# Mutating a nanobody against a Blastopirellula cupin region protein

The starting design was a 113-residue nanobody (VHH) modelled against a strand and neighbouring loops of a cupin region protein from Blastopirellula. Structures and changes in binding all came from calculation, and none was measured. Residues are numbered sequentially along each chain, without an antibody numbering scheme.

Target: MKRLVMIAAALLTCTAAWRITAHDPAHGPDVKPVMAQNIAEKIDGVVTRATMAEVTWQGGDFSEPHRHPGPTFVYVLAGEIETQVGDGPLLRLKAGDTLYEPSQALHRVTRNVHPDKPAKILALHLHPVDAKELVIPEPIQE

Starting nanobody: EVQLVESGGGVVQPGGSLRLSCVASRIPLAFNIVAWYRQTPGNQRDWLATITRRGSTSYADSVKGRFTVSRDNAKNTVYLQMNSLRPEDTALYYCRDLNNDYWGQGTLVTVSS

Modelled complex:
């Protein structure tokens, strides 16, 4: 059950130096924004922006646990990632697969499963226009 | 309303096989991630297998090598092929649409001599 926690513990060991630099681009994903569009209609009374980005993990790269301030929709453009959202199962997503991340859901892990080729997704975030950040790091627990 | 209906459960001897079906109405499963779970009385539902839109599959260690999930999008159906069944596989089996968090009502599998 907590095999990912053991992997996360190893990642935390590797990220001791990471914490000083937080989200080192050499090990975290590259994020390329491709759209930011205010939505003319309010959604649930909230002025909302759609932000779309291409996100690339180089071989072996991973994202630390995080949340998003609104719903996120993912389309895998290339490669293969391993990911887990909330209390859902660990998913193996390849090109053409999709994923829905509910607002504020814990995205526990995202990892490029291939050590030697990139994985790329298209991410669409819907969020309040005044959101401070689209990727909210999960605090170190315990 | 969206409905997932499991079928194919029954009584089999140890070492036997069954194929479960999960048929959806009012929602096309072809776009969705579908998972199989099972539950014994008094316990939580245990995840068994997942199949993605593109056919990528994952399995719990307890069933890996014995169970196979597959899909037939023309029939709006996801299958669980269960081989080498053991008494501990006796449970109520559910399919779940992970995209929308819909569950079926379950189909009973009993493995006994």
């Amino acid at each position: 059950m907590k095999r990912l926690v053991m992997i996360a513990a190893a990642l935390l060991t590797c990220t001791a130096a990471w914490r000083i630099t937080a989200h080192d681009p050499a090990h975290g994903p590259d994020v390329k924004p491709v759209m930011a569009q205010n939505i003319a209609e309010k959604i649930d009374g909230v002025v909302t922006r759609a932000t779309m980005a291409e996100v690339t993990w180089q071989g072996g790269d991973f994202s630390e646990p995080h949340r998003h301030p609104g719903p996120t929709f993912v389309y895998v453009l290339a490669g293969e990632i391993e990911t887990q959202v909330g209390d859902g199962p660990l998913l193996r997503l390849k090109a053409g697969d999709t994923l829905y991340e509910p607002s504020q859901a814990l995205h526990r892990v995202t990892r490029n499963v291939h050590p030697d080729k990139p994985a790329k997704i298209l991410a669409l975030h819907l969020h309040p226009v005044d959101a401070k950040e689209l990727v909210i790091p999960e605090p170190i627990q315990e | 309303e969206v409905q997932l209906v499991e079928s194919g459960g029954g009584v089999v001897q140890p070492g036997g096989s069954l194929r479960l079906s999960c048929v959806a109405s009012r929602i096309p499963l072809a776009f969705n991630i579908v998972a199989w779970y099972r539950q014994t009385p008094g316990n939580q539902r245990d995840w068994l297998a997942t199949i993605t839109r593109r056919g990528s599959t994952s399995y719990a260690d307890s069933v890996k090598g014995r169970f196979t999930v597959s899909r037939d999008n023309a029939k709006n159906t996801v299958y669980l092929q269960m081989n080498s069944l053991r008494p501990e596989d006796t449970a109520l089996y559910y399919c779940r649409d992970l995209n929308n968090d819909y569950w079926g009502q379950g189909t009973l599998v009993t493995v006994s001599s």

CDR2 supplied the polar contacts. Its T52 side chain and R53 backbone hydrogen-bonded to target D97, while R53 also bonded to the target's G96 backbone. Binder R54 packed on target K94, G96 and D97, bonding to K94 and D97 through its own backbone. Binder S56 bonded to the target's R92 backbone and lay against K94. Nearby, CDR1 I33 rested on target L91, and framework W47 and CDR3 L98 on target P89.

All mutations were in the binder, and each mutant was made from and compared with the running best.

## R53T and R54D

R53T with R54D gave a large predicted loss. No reliable pose was found, so the new contacts are unknown. Exchanging both CDR2 arginines removed positive charge near target D97 and introduced an aspartate that may have repelled it.

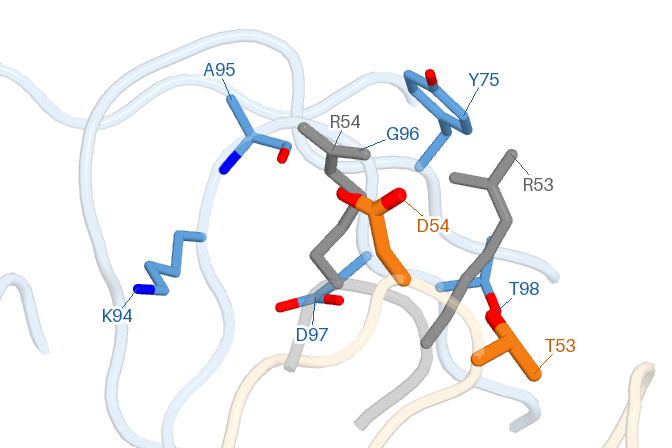
R54D and R53T near target K94, G96 and D97, with old side chains gray, new ones orange and target residues blue. Dashes in these pictures mark polar contacts in a single prediction; only those that persist from model to model count as bonds in the text.

## T50F, R54H, G55E and N99Y

The calculation strongly disfavored T50F, R54H, G55E and N99Y together, and could not place the binder with confidence. Binder T50, G55 and N99 had only grazed the target, whereas R54 had been central. Histidine may have substituted poorly, but the added bulk elsewhere could also have been responsible.

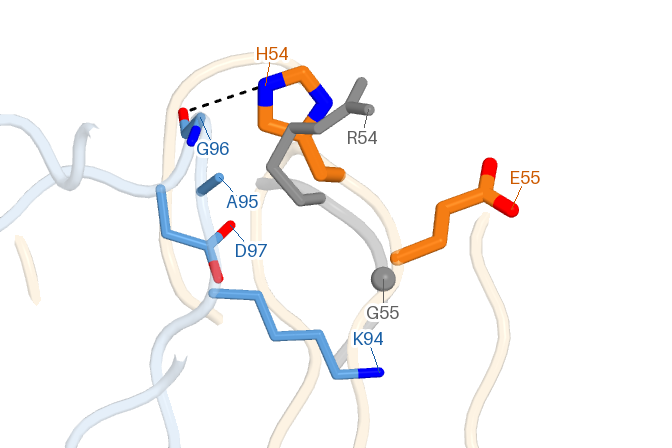
R54H and G55E beside target K94, G96 and D97.

## R54K and S56E

R54K with S56E was predicted to weaken binding. Binder K54 kept the arginine's packing but lost the backbone bond to target K94, and R53 lost its bond to target D97. Binder E56 formed a salt bridge with target K94, but gave up serine's bond to target R92 and approached the like-charged target E80. These costs apparently outweighed the new ion pair.

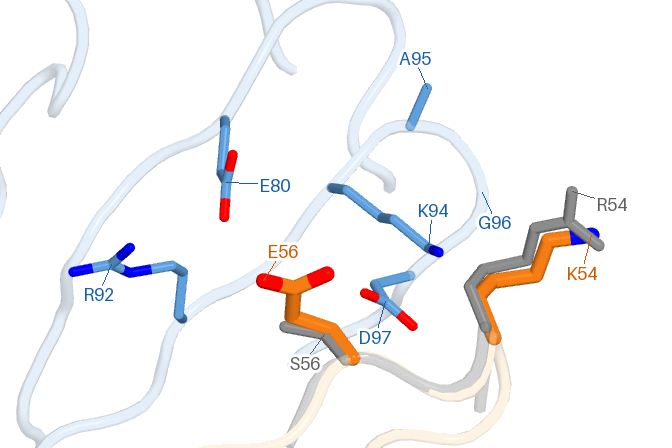
R54K and S56E with target E80, R92, K94 and D97.

## L29F and R53P

Predicted binding was reduced by L29F with R53P. CDR1 position 29 made no lasting contact in either form. Proline, which has no backbone NH, lost both hydrogen bonds of R53, and neighbouring R54 lost its backbone bonds and its packing on target K94. New contacts from binder T50, S56 and S58 evidently did not compensate.

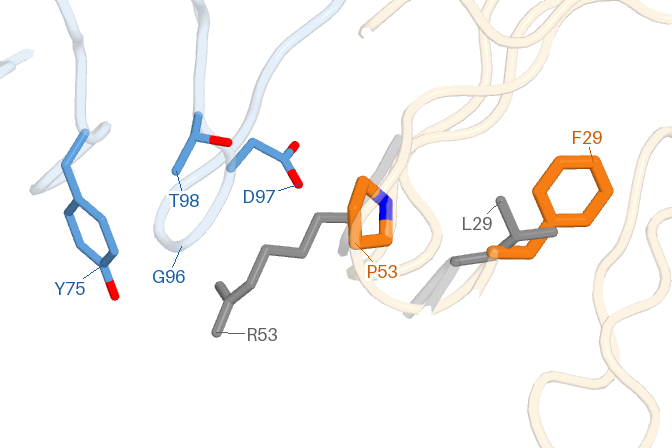
R53P and L29F, with target G96, D97 and T98.

## I33Y and R54H

With I33Y and R54H, the modelled interface deteriorated sharply, leaving no dependable pose. Tyrosine may have been too large for the place I33 occupied against target L91, and histidine may not have reproduced the packing of R54.

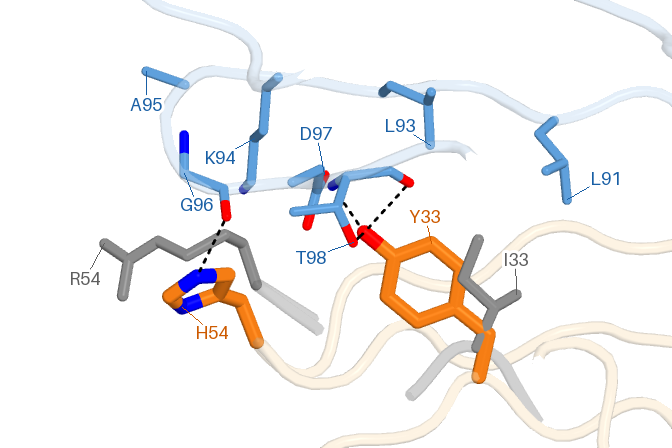
R54H and I33Y near target L91, K94 and D97.

## I33V and T52I

I33V and T52I produced a large predicted loss, with the binder's position unresolved. Valine shortened the side chain that had met target L91. Isoleucine removed the hydroxyl that had bonded to target D97, plausibly leaving that carboxylate against a nonpolar group.

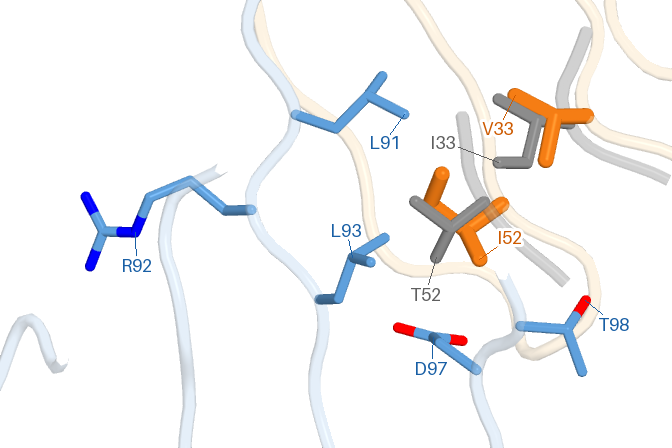
T52I and I33V beside target L91 and D97.

## F31P, I33V, S56D and L98R

The combination of F31P, I33V, S56D and L98R was heavily disfavored by the calculation and yielded no credible pose. Binder F31 had only brushed target T98, but the other mutations altered contacts with target L91, R92, K94 and P89. Placing a charged arginine where leucine had covered P89 was one possible cause among several.

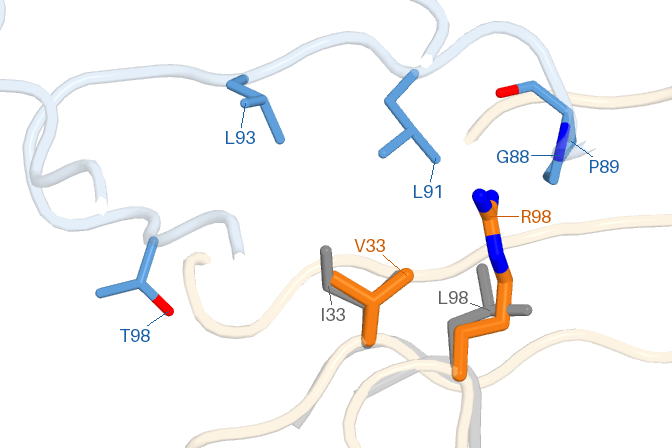
L98R and I33V, overlaid on the earlier design's pose, near target P89 and L91.

## V34M and S58T

V34M with S58T gave a predicted gain and became the running best. In CDR2, S58 had scarcely reached the target, whereas T58 bonded to the target's L90 backbone and packed on L91 and R92. Binder T50 also settled against target L91, although R53 lost its bond to target D97.

Threonine's added methyl group probably suited this partly nonpolar strand. CDR1 position 34 stayed out of steady contact, but an indirect contribution could not be excluded.

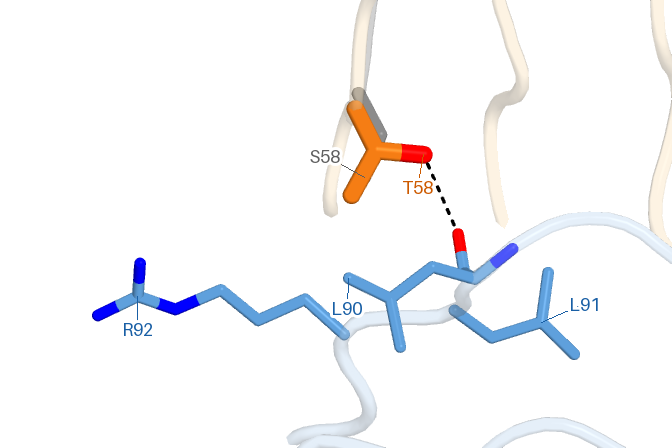
S58T against target L90, L91 and R92.

## T50F, T52Q, R54I and S56W

T50F, T52Q, R54I and S56W were together predicted to weaken binding greatly, and no trustworthy pose emerged. Three small CDR2 side chains that had touched target L91, D97 and K94 became larger as the arginine was removed. Crowding along the strand was a plausible explanation.

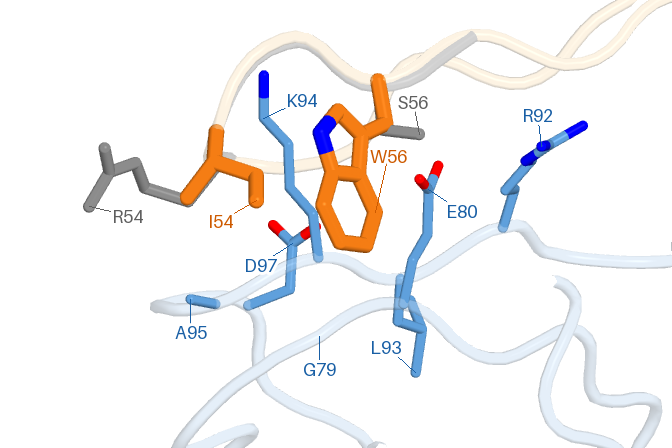
R54I and S56W, overlaid on the earlier design's pose, near target R92, K94 and D97.

## P28D and S56G

The modelled interface improved with P28D and S56G, making this mutant the running best. Glycine gave up serine's bond to target R92, and binder R54 stopped packing on target K94. However, binder R53 regained its backbone bond to target D97, and T58 added packing on target L90.

Glycine's small size or flexibility may have let CDR2 settle better. CDR1 position 28 had no stable contact before or after, and its share of the gain was unknown.

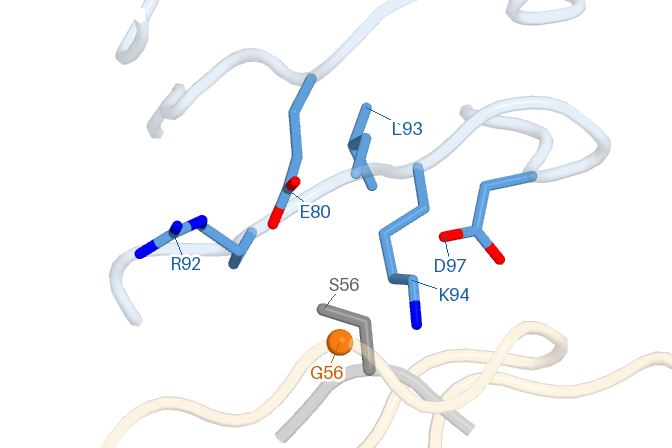
S56G near target R92 and K94.

## F31L, N32I, T52S and R53Q

Predicted binding was improved by F31L, N32I, T52S and R53Q, and all four passed into the running best. Binder S52 kept the hydrogen bond to target D97 without threonine's packing. Binder Q53 retained the backbone bond to D97 and bonded to target T98 instead of G96, suggesting that a neutral amide could serve here.

Binder T50 gained packing on target P89, while R54 recovered its packing on target K94 but lost a bond to the target's A95 backbone. Neither CDR1 position held a steady contact, and no mutation could be credited alone.

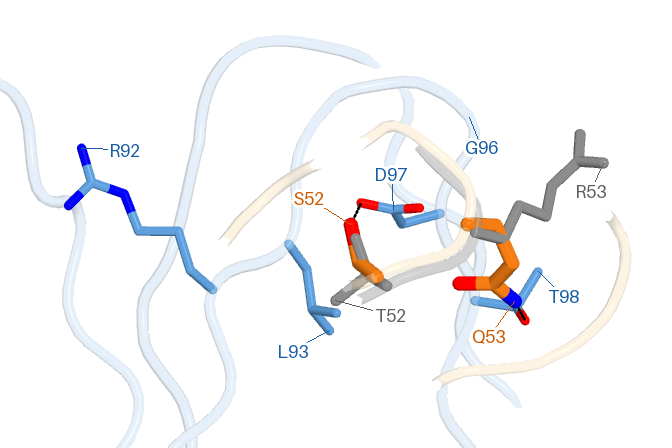
R53Q and T52S with target G96, D97 and T98.

## R54I and G56P

A large predicted loss followed R54I with G56P. Binder I54 still packed on target K94, G96 and D97 but lost the backbone bond to K94, while P56 pressed on target R92 and K94. These modest differences did not explain the size of the loss, although proline's rigidity or the missing positive charge may have mattered.

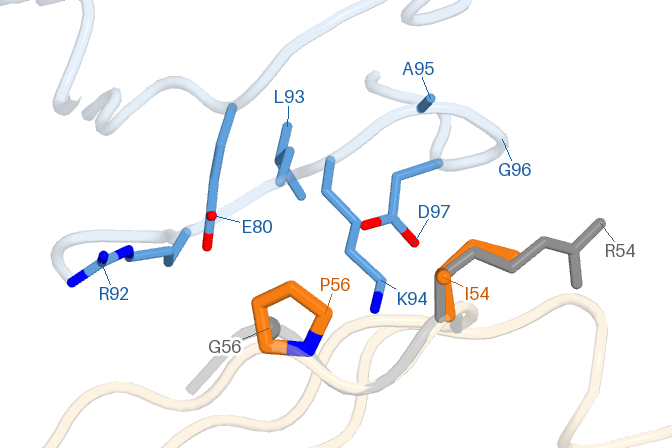
R54I and G56P beside target R92, K94 and D97.

## L29F, L31F, R54G and G56T

L29F, L31F, R54G and G56T markedly reduced predicted binding. The CDR1 phenylalanines made no persistent contact. Binder G54 kept both backbone bonds but lost all of arginine's packing, and T56 packed on target R92 and K94. Binder Q53 also lost its bond to target D97, and T50 its packing on target P89. The backbone bonds at position 54 were apparently insufficient by themselves.

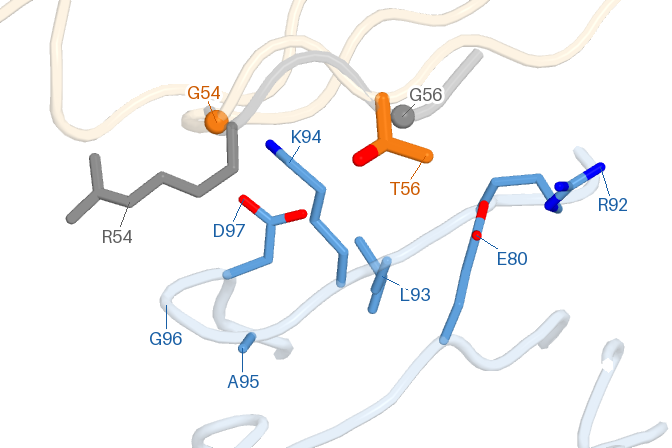
R54G and G56T near target R92, K94 and D97.

## S52L, G55S, G56E and L98Y

The calculation strongly disfavored S52L, G55S, G56E and L98Y, returning no convincing pose. Leucine removed the hydroxyl partner of target D97, two CDR2 glycines acquired side chains, and tyrosine replaced the leucine on target P89. Any of these might have disturbed the fit.

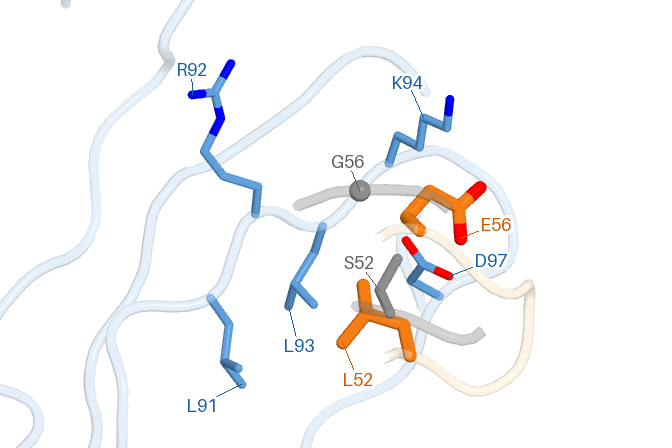
S52L and G56E near target R92, K94 and D97.

## M34V, S52T, G56S and T58S

Restoring four starting residues through M34V, S52T, G56S and T58S caused a large predicted loss. Binder T52 and S56 recovered their original contacts, and position 34 remained out of contact. Binder S58, however, lost the bond to target L90 and most of its packing, and T50 lost its packing on target P89. This supported a role for T58 without isolating it.

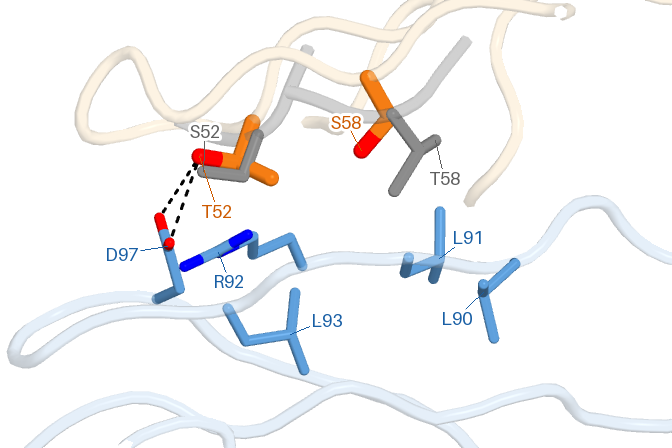
T58S and S52T with target L90, L91, R92 and D97.

## Overall best design

The best design carried P28D, F31L, N32I, V34M, T52S, R53Q, S56G and S58T. Its interface was modelled with confidence, and its predicted binding was far better than that of the starting design.

Final nanobody: EVQLVESGGGVVQPGGSLRLSCVASRIDLALIIMAWYRQTPGNQRDWLATISQRGGTTYADSVKGRFTVSRDNAKNTVYLQMNSLRPEDTALYYCRDLNNDYWGQGTLVTVSS

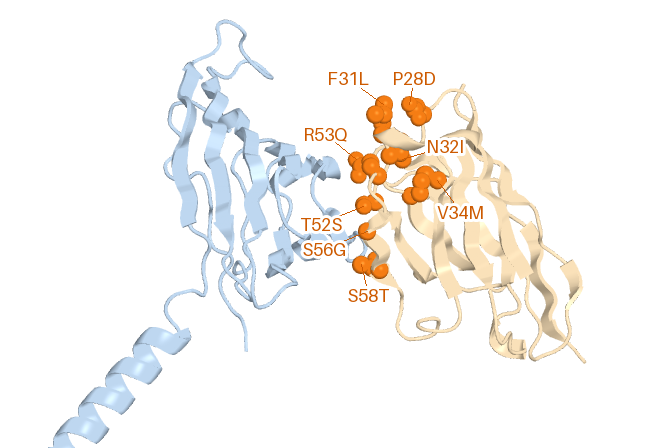
The whole final complex, with the target pale blue, the binder pale orange and side chains differing from the start as orange spheres.

## What the target wants from a binder

The predictions favored nonpolar cover for target P89 and L91, supplied by binder I33, W47, L98 and T50. Beside these, threonine at binder position 58 combined packing with a hydrogen bond to the target's L90 backbone.

Around target D97, they favored a small hydroxyl side chain at binder position 52, a residue at 53 that kept its backbone NH, such as glutamine, and arginine at 54 lying across target K94, G96 and D97. Glycine was preferred at binder position 56.

Mutants were disfavored whenever they replaced binder I33, R54 or L98, put phenylalanine at 50, a larger residue than threonine at 52 or proline at 53, or placed an acidic, bulky or rigid residue at 56, near target E80. Because every mutant combined several mutations, these preferences remain inferences about individual positions.